The target was the apoptosis-associated speck-like protein containing a CARD (ASC), an inflammasome adaptor, from Clupeoidei. The site was a mostly helical surface, where many charged side chains surrounded a small hydrophobic patch.

Target sequence: MAVNSLDLLFRTLDDLESEDLKRFRTYLFDSEGNMEGFEPIPKGKLEDSDATDVASKMKEAYGGEGSVKMTLTILRKMNLNNLADKLERDAAESGKREGETVTHSTHAHV

Starting antibody Fv: VH: EVQLVQSGAEVKKPGSSVKVSCKASGYPVNKHYLHWVRQAPGQSLEWIGYILDGLGLIDYNQKFKNRATLTVDNPTNTAYMELSSLRSEDTAFYYCVNRQKRLQYWGQGTLVTVSS VL: DIQLTQSPSTLSASVGDRVTITCRASESLDYYGGDDLTWFQQKPGKAPKLLMYATSKLHSGVPSRFSGSGSGTEFTLTISSLQPDDFATYYCQQEKNSLWSFGQGTKVEVK

In silico complex, binder last:
């Protein structure tokens, strides 16, 4: 129905430079309460994870909607606001499609 | 260095199927988008679909949804595109395309000729 | 489906000319950071080569005579002074939601 949350997550994470992905992983395992309502992912699960692994582990830990919210929060904390704005826009388009009587985001366009 | 090497040209009859291979080197093919695109002689580029096997994501151009199948064989780091119920208008160059970091790496193309 | 329409379909030009190719999208391609449109160069018998990405960023090794601009639904590729190596067909492409589409191409040929 809506755009797949794993697709949204991966496109966002794939746009990160390697150093930024490393910083992103650090925010995910930070145990301090700076991420209200979300439990950190244990560092051992994230060590040396690539964008594919991070996306999968976030979906497992937070679900689809939670993963998008967490990613937005982290990108804002990293001052990567252009990526956060893009993700926010893409997620909003997914929400609009949920209200449609037809169509799913998995169909291709020519 | 990312490289995509595709299988050789094929001649097929209408109604049959073709399976084009795309061997990746320099990166794990299951961890990045792999798109398939074709170009009929004298025509524009046409998107077939993508696969991101590591996340279980596959999507197709609606035109090809019932005829195209995208797969990945992880041990050989090779992707495949299979197109069934071939018609003469399926004659084209078929390309695999790796997308990562907003850049695209294209295979060399595989000519598939469908003739009666 | 996001349709991309290029103009002109064919362009006759001489070495040294300024060449402009337009790509129009059927709906907005807006992305912050920004960059929604990719350009390819293709010569006969060859795979398309990435020329520009993110609307205005040159791919590695592409001469600075190429430039791109645009936003929303309107995008241009400009060659400031056409060189012999630039006679080719040019395609625009969009990637919104990982669902690709391509313009029909613009052939730049010798006048």
């Amino acid at each position: 129905m809506a755009v797949n949350s794993l697709d949204l997550l991966f496109r966002t994470l794939d746009d990160l430079e390697s150093e930024d992905l490393k910083r992103f992983r650090t925010y995910l395992f930070d145990s301090e309460g700076n991420m209200e309502g979300f439990e950190p992912i244990p560092k051992g699960k994230l060590e040396d994870s690539d964008a594919t692994d991070v996306a999968s582990k976030m979906k497992e830990a937070y679900g689809g909607e939670g993963s998008v919210k967490m990613t937005l929060t982290i990108l804002r904390k990293m001052n990567l606001n252009n990526l956060a704005d893009k993700l926010e826009r893409d997620a909003a388009e997914s929400g609009k499609r949920e209200g449609e009587t037809v169509t799913h985001s998995t169909h291709a366009h020519v | 260095e990312v490289q995509l090497v595709q299988s050789g040209a094929e001649v097929k009859k209408p109604g049959s199927s073709v399976k084009v291979s795309c061997k990746a080197s320099g990166y794990p093919v299951n961890k990045h988008y792999l798109h398939w695109v074709r170009q009929a002689p004298g025509q524009s580029l046409e998107w077939i679909g993508y696969i991101l096997d590591g996340l279980g994501l596959i999507d197709y151009n609606q035109k090809f949804k019932n005829r195209a199948t995208l797969t990945v064989d992880n041990p050989t780091n090779t992707a495949y595109m299979e197109l069934s119920s071939l018609r003469s208008e399926d004659t084209a160059f078929y390309y695999c395309v790796n997308r990562q970091k907003r850049l695209q790496y294209w295979g060399q193309g595989t000519l598939v000729t469908v003739s009666s | 489906d996001i349709q991309l329409t290029q103009s002109p379909s064919t362009l006759s030009a001489s070495v040294g000319d300024r060449v402009t190719i337009t790509c129009r999208a059927s709906e907005s391609l807006d992305y912050y950071g920004g960059d929604d449109l990719t350009w390819f160069q293709q010569k006969p018998g060859k795979a398309p080569k990435l020329l520009m990405y993110a609307t205005s960023k040159l791919h590695s090794g592409v001469p600075s005579r190429f430039s791109g601009s645009g936003s929303g639904t309107e995008f241009t590729l400009t060659i400031s002074s056409l060189q012999p190596d630039d006679f080719a067909t040019y395609y625009c492409q969009q990637e919104k939601n990982s669902l690709w589409s391509f313009g029909q191409g613009t052939k730049v040929e010798v006048k």

All structures and binding effects described here were predicted by computation, and none was measured. Numbering is sequential along each chain rather than by an antibody scheme. Binder residues are marked VH or VL, and unmarked residues belong to the target. Each trial was made from, and compared with, the parent sequence, the best design up to that point.

The first trial combined VL Y31K in CDR-L1 with VL S98G in CDR-L3. The tyrosine had only grazed Asp90, and the serine Asp7 and Arg11. Predicted binding was greatly reduced. No reliable pose emerged, and such faint original contacts did not explain the loss.

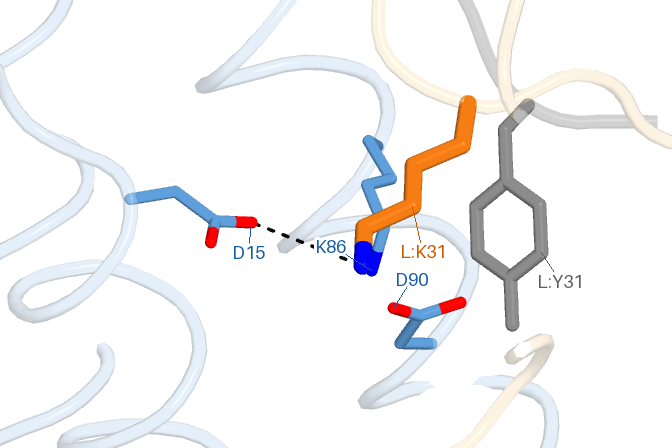
VL Y31K, with the old side chain in gray, the new one in orange, and target Asp15, Lys86 and Asp90 in blue. Throughout, dashed lines are the polar contacts of just the one model drawn; the discussion ignores those that don't recur across predictions.

The second trial paired VH K31V in CDR-H1 with VH R99N in CDR-H3. The lysine had formed salt bridges with Asp50 and Asp53 and a backbone hydrogen bond to Thr52, while the arginine had bridged to Asp14 and Asp15. The variant ranked far worse and could not be placed with confidence. Removing positive charge opposite two acidic patches was the likely cause, though neither substitution was tested alone.

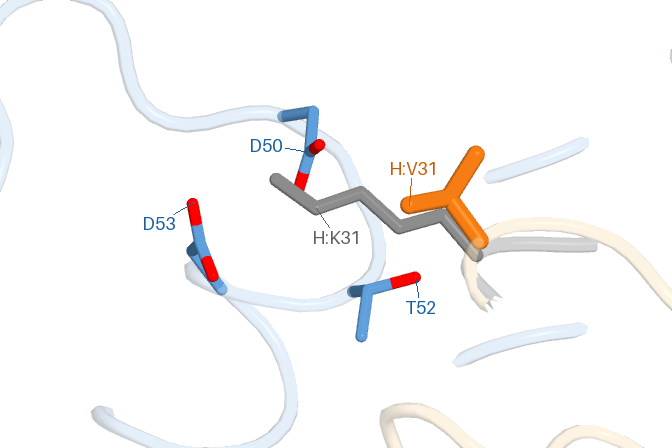
VH K31V laid onto the parent pose, beside target Asp50, Thr52 and Asp53.

Next came VH L55D in CDR-H2 and VH R102F in CDR-H3. The leucine had rested against Phe10, Thr52 and Ser56, and the arginine had just reached Asp15. The pair was predicted to be strongly deleterious, leaving the pose uncertain. A carboxylate was probably costly to bury against Phe10, and the lost charge near Asp15 may also have mattered.

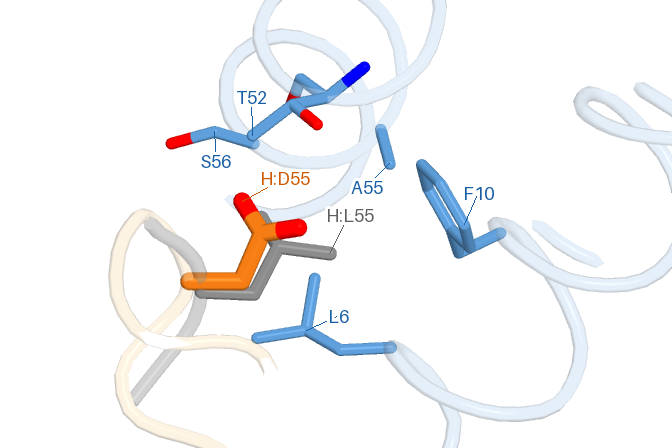
VH L55D laid onto the parent pose, among target Leu6, Phe10, Thr52, Ala55 and Ser56.

The fourth trial introduced VH G54L in CDR-H2 and VL S56D in CDR-L2. The glycine had brushed Thr52, and the serine had made no lasting contact. Predicted binding improved, and both substitutions were kept. In a shifted pose, VH Leu54 packed against Thr52 while VL Asp56 stayed clear of the target, so added nonpolar contact was a plausible, unisolated cause. VH Lys101 gained a salt bridge to Asp14 as VH Arg99 lost its bridges to Asp14 and Asp15.

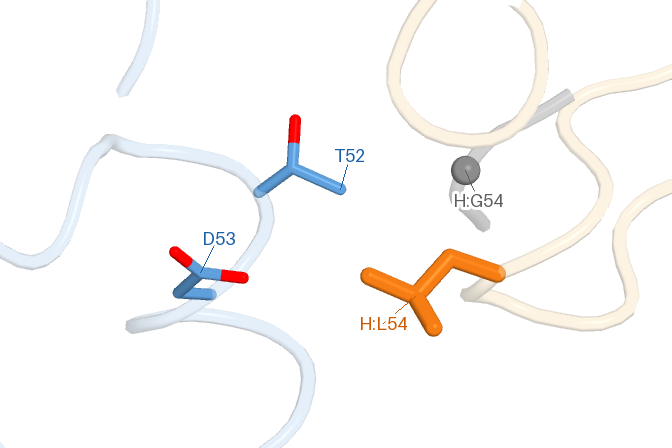
VH G54L beside target Thr52 and Asp53.

The fifth trial made VL Y32G and VL D36G in CDR-L1. The tyrosine had lightly touched Lys86 and Asp90, and the aspartate had no steady partner on the target. The variant ranked better and became the parent sequence. The pose shifted again, and the backbone of VL Gly32 hydrogen-bonded to Arg11 and Asp90. Losing the ring may have let the loop approach more closely, and losing a negative charge may have suited the acidic surface.

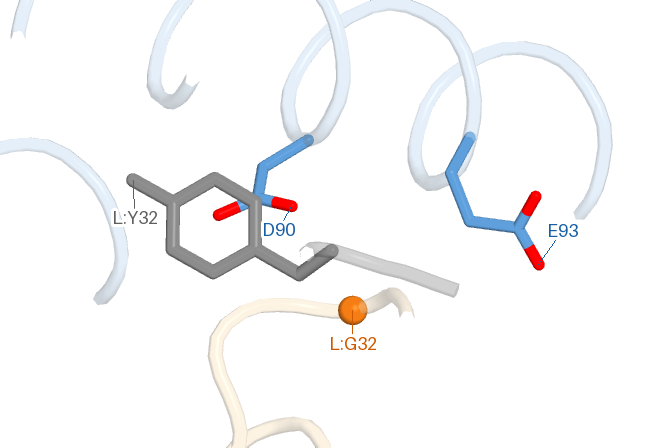
VL Y32G near target Asp90 and Glu93, with the old binder laid onto the new pose.

VL N97G then removed a CDR-L3 side chain that had skimmed Asp7, Arg11 and Arg97. It was predicted to be neutral and was not kept. The glycine made only glancing contact with Val3 and Asp7, suggesting that the asparagine had contributed little.

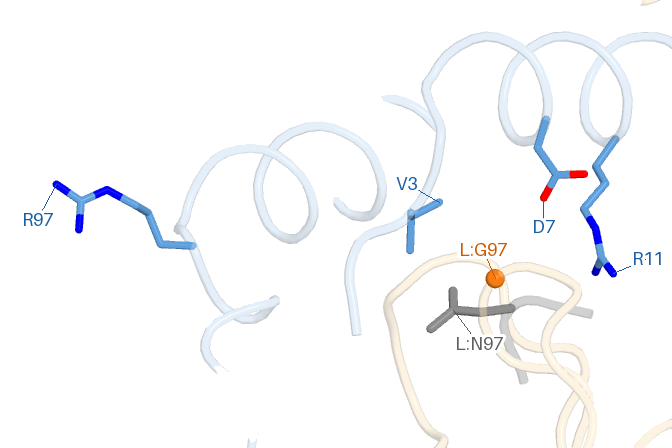
VL N97G with target Val3, Asp7, Arg11 and Arg97.

The seventh trial, VH D59I, changed a CDR-H2 residue with no stable target contact. It was predicted to boost binding and was carried forward. The isoleucine made no stable contact either, but VH Tyr50 gained a hydrogen bond to Asp7 and VH Leu54 reached Ser56, while VL Ser98 lost a hydrogen bond to Arg11. The benefit seemed indirect, perhaps arising from loop shape or reduced negative charge.

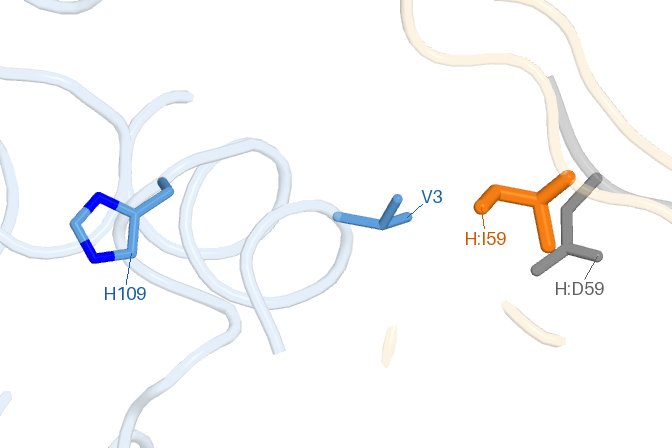
VH D59I with target Val3 and His109.

The eighth trial joined VH Y50H to VL N97Q. The tyrosine had hydrogen-bonded to Asp7, and the asparagine had grazed Asp7 and Arg11. The variant ranked far worse. The pose moved, with the histidine scarcely reaching Asp7 and the glutamine lying against Val3, and contacts from VH Tyr33, VH Leu54 and VH Leu55 were lost. Histidine may have been too short to keep the hydrogen bond, although the glutamine could have contributed.

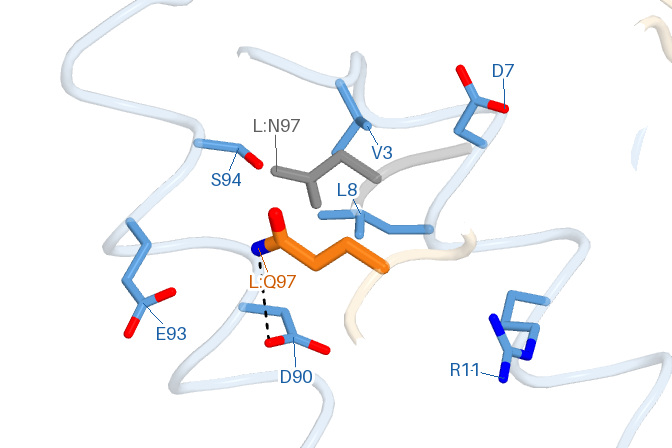
VL N97Q with target residues including Val3, Asp7, Arg11 and Glu93.

VH Y33I replaced a CDR-H1 tyrosine that had hydrogen-bonded to Asp7 and packed against both Asp7 and Phe10. Predicted binding was sharply reduced, and no dependable pose was found. Hydrophobicity alone apparently could not stand in for the ring and its hydroxyl.

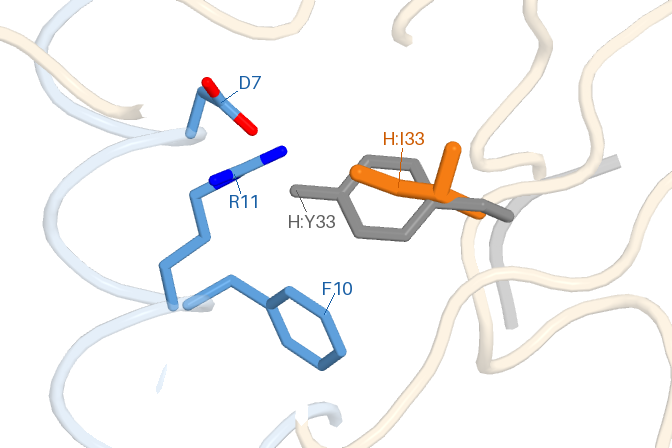
VH Y33I beside target Asp7, Phe10 and Arg11.

VH Y33G removed the same side chain from Asp7 and Phe10 altogether. It was predicted to be highly deleterious. The glycine made no steady contact, and although VH Tyr50 now packed against Asp7, VH Arg99 came close to the like-charged Arg11. Both results at this position pointed to a need for the tyrosine's combined packing and hydrogen bonding.

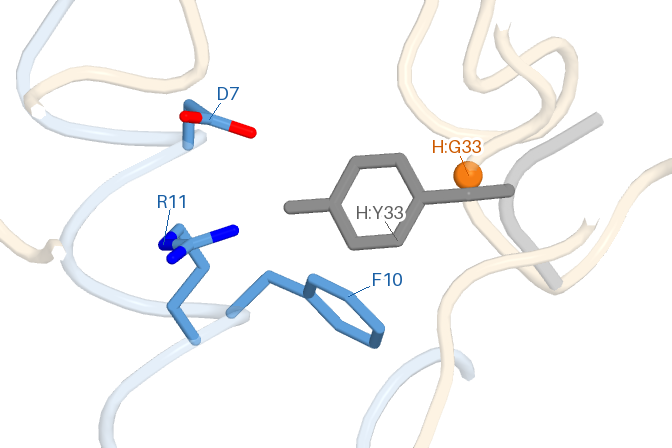
VH Y33G beside target Asp7, Phe10 and Arg11.

The eleventh trial, VL N97E, revisited the asparagine at the fringe of Asp7 and Arg11. Predicted binding was essentially unchanged, and the parent sequence stood. The glutamate only brushed those residues, along with Asn4, Ser94 and Arg97, consistent with a peripheral position.

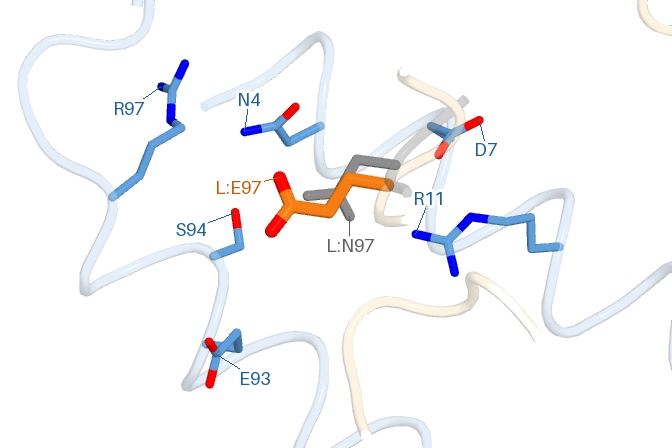
VL N97E with target Asn4, Asp7, Arg11, Glu93, Ser94 and Arg97.

The twelfth trial combined VL Y31F and VL S98N. By then the tyrosine lay against Arg89 and the serine hydrogen-bonded to Asp7. The pair was predicted to diminish binding. Phenylalanine preserved the Arg89 contact, but asparagine lost the hydrogen bond, and VH Tyr33 no longer packed against Asp7. Disturbance around Asp7 was the likelier explanation, though the substitutions were not separated.

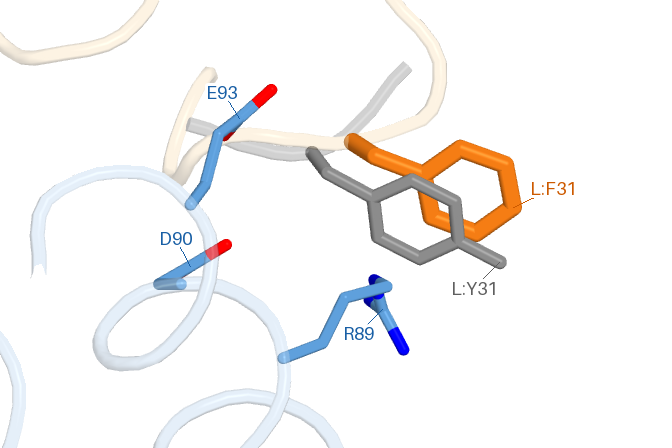
VL Y31F near target Arg89, Asp90 and Glu93.

VH L54G and VH I59D together restored two starting residues. The leucine had covered Thr52 and Ser56, while the isoleucine had no persistent contact. The variant ranked worse. In a shifted pose, the glycine hardly touched Thr52, the aspartate met Thr106, and the hydrogen bonds from VH Tyr50 to Asp7 and from the VH Leu55 backbone to Lys59 disappeared. New contacts from VH Lys31 and VH Lys101 apparently did not compensate.

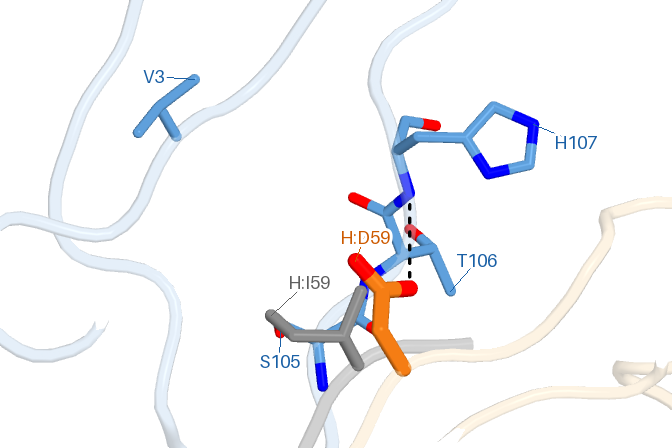
VH I59D with target Val3, Ser105, Thr106 and His107.

The fourteenth trial made VH L55I and VL S98H. The leucine had nestled against Phe10, Ala55 and Ser56 with its backbone bonded to Lys59, and the serine had bonded to Asp7. Predicted binding was much reduced, with no trustworthy pose. Isoleucine's earlier branch point may have fitted the patch poorly, or histidine may have crowded Asp7.

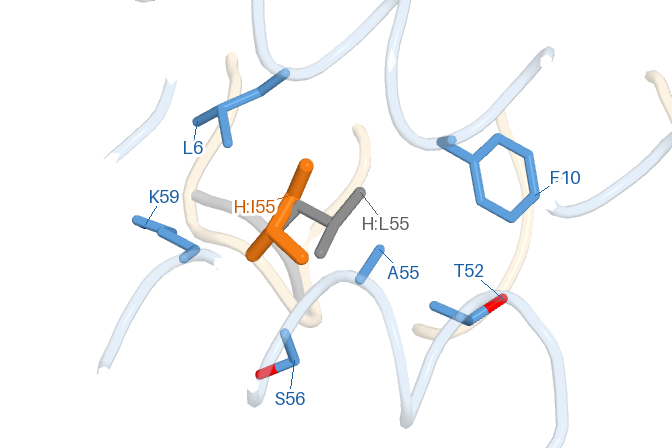
VH L55I laid onto the parent pose, with target residues including Phe10, Ala55, Ser56 and Lys59.

VH L57R and VH I59L followed, both in CDR-H2. The original leucine had packed against Leu6 and Asp7, and the isoleucine had stayed off the target. The variant ranked far worse. The arginine retained that packing and added a salt bridge to Asp7 and a hydrogen bond to the Ala2 backbone, while VH Leu59 met Val3. However, the pose shifted, VH Tyr33 lost its hold on Asp7, and VH Arg99 approached Arg11. The new contacts probably displaced more valuable ones.

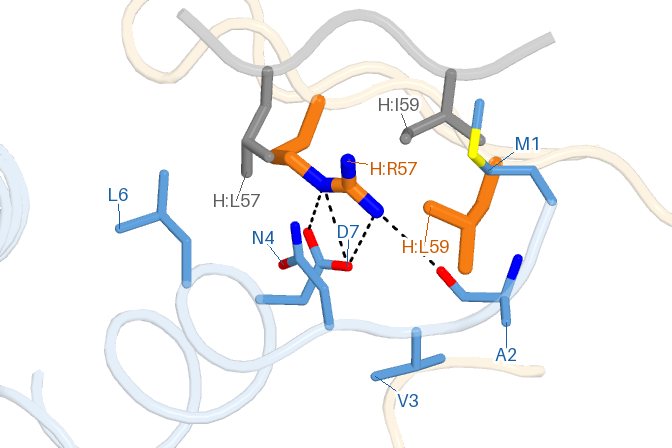
VH L57R and VH I59L with target Met1, Ala2, Val3, Asn4, Leu6 and Asp7.

The sixteenth trial, VH Y50D, replaced the CDR-H2 tyrosine that had hydrogen-bonded to Asp7. It was predicted to be strongly deleterious. The aspartate made no lasting contact, and VH Tyr33 lost its packing against Asp7 as the pose moved, although VL Gly33 gained backbone hydrogen bonds to Arg11 and Asp90. A short acidic side chain presumably could not replace the hydrogen-bond donor and may have repelled Asp7.

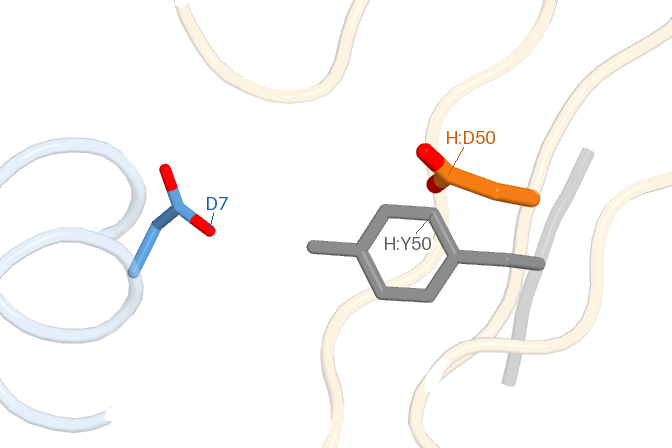
VH Y50D with target Asp7.

The best design overall came from the seventh trial. It carried VH G54L and VH D59I with VL Y32G, VL D36G and VL S56D, ranked far better than the start, and had a confidently predicted interface.

Final sequence: VH: EVQLVQSGAEVKKPGSSVKVSCKASGYPVNKHYLHWVRQAPGQSLEWIGYILDLLGLIIYNQKFKNRATLTVDNPTNTAYMELSSLRSEDTAFYYCVNRQKRLQYWGQGTLVTVSS VL: DIQLTQSPSTLSASVGDRVTITCRASESLDYGGGDGLTWFQQKPGKAPKLLMYATDKLHSGVPSRFSGSGSGTEFTLTISSLQPDDFATYYCQQEKNSLWSFGQGTKVEVK

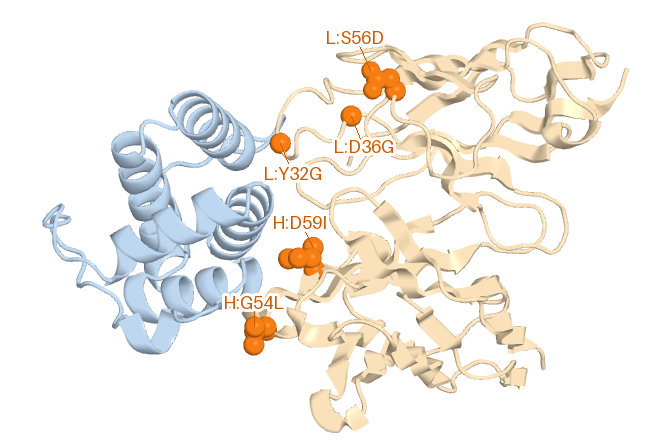
The final complex, with the target in pale blue, the binder in pale orange and side chains that differ from the start as orange spheres.

The predictions favored a binder centered on Asp7 and Phe10. Asp7 was best served by hydroxyl donors at VH Tyr33, VH Tyr50 and VL Ser98. The neighboring surface suited leucines, with VH Leu52 and VH Leu55 on Phe10, VH Leu57 on Leu6, and VH Leu54 on Thr52 and Ser56. Basic side chains matched the acidic rim: VH Lys31 paired with Asp50 and Asp53, VH Lys101 with Asp14, VH Arg102 with Asp15, and VL Lys96 with Glu93. The preferred CDR-L1 placed the ring of VL Tyr31 on Arg89 and the backbone of VL Gly32 against Asp90. Isoleucine was favored over aspartate at VH position 59, while VL position 97 accepted glycine or glutamate without gain.

The predictions argued most directly against replacing VH Tyr33 or VH Tyr50. Paired substitutions also cautioned against changing the CDR-H2 leucines or VL Ser98, stripping positive charge from the rim, and adding a salt bridge at the expense of the hydrogen bonds already made to Asp7.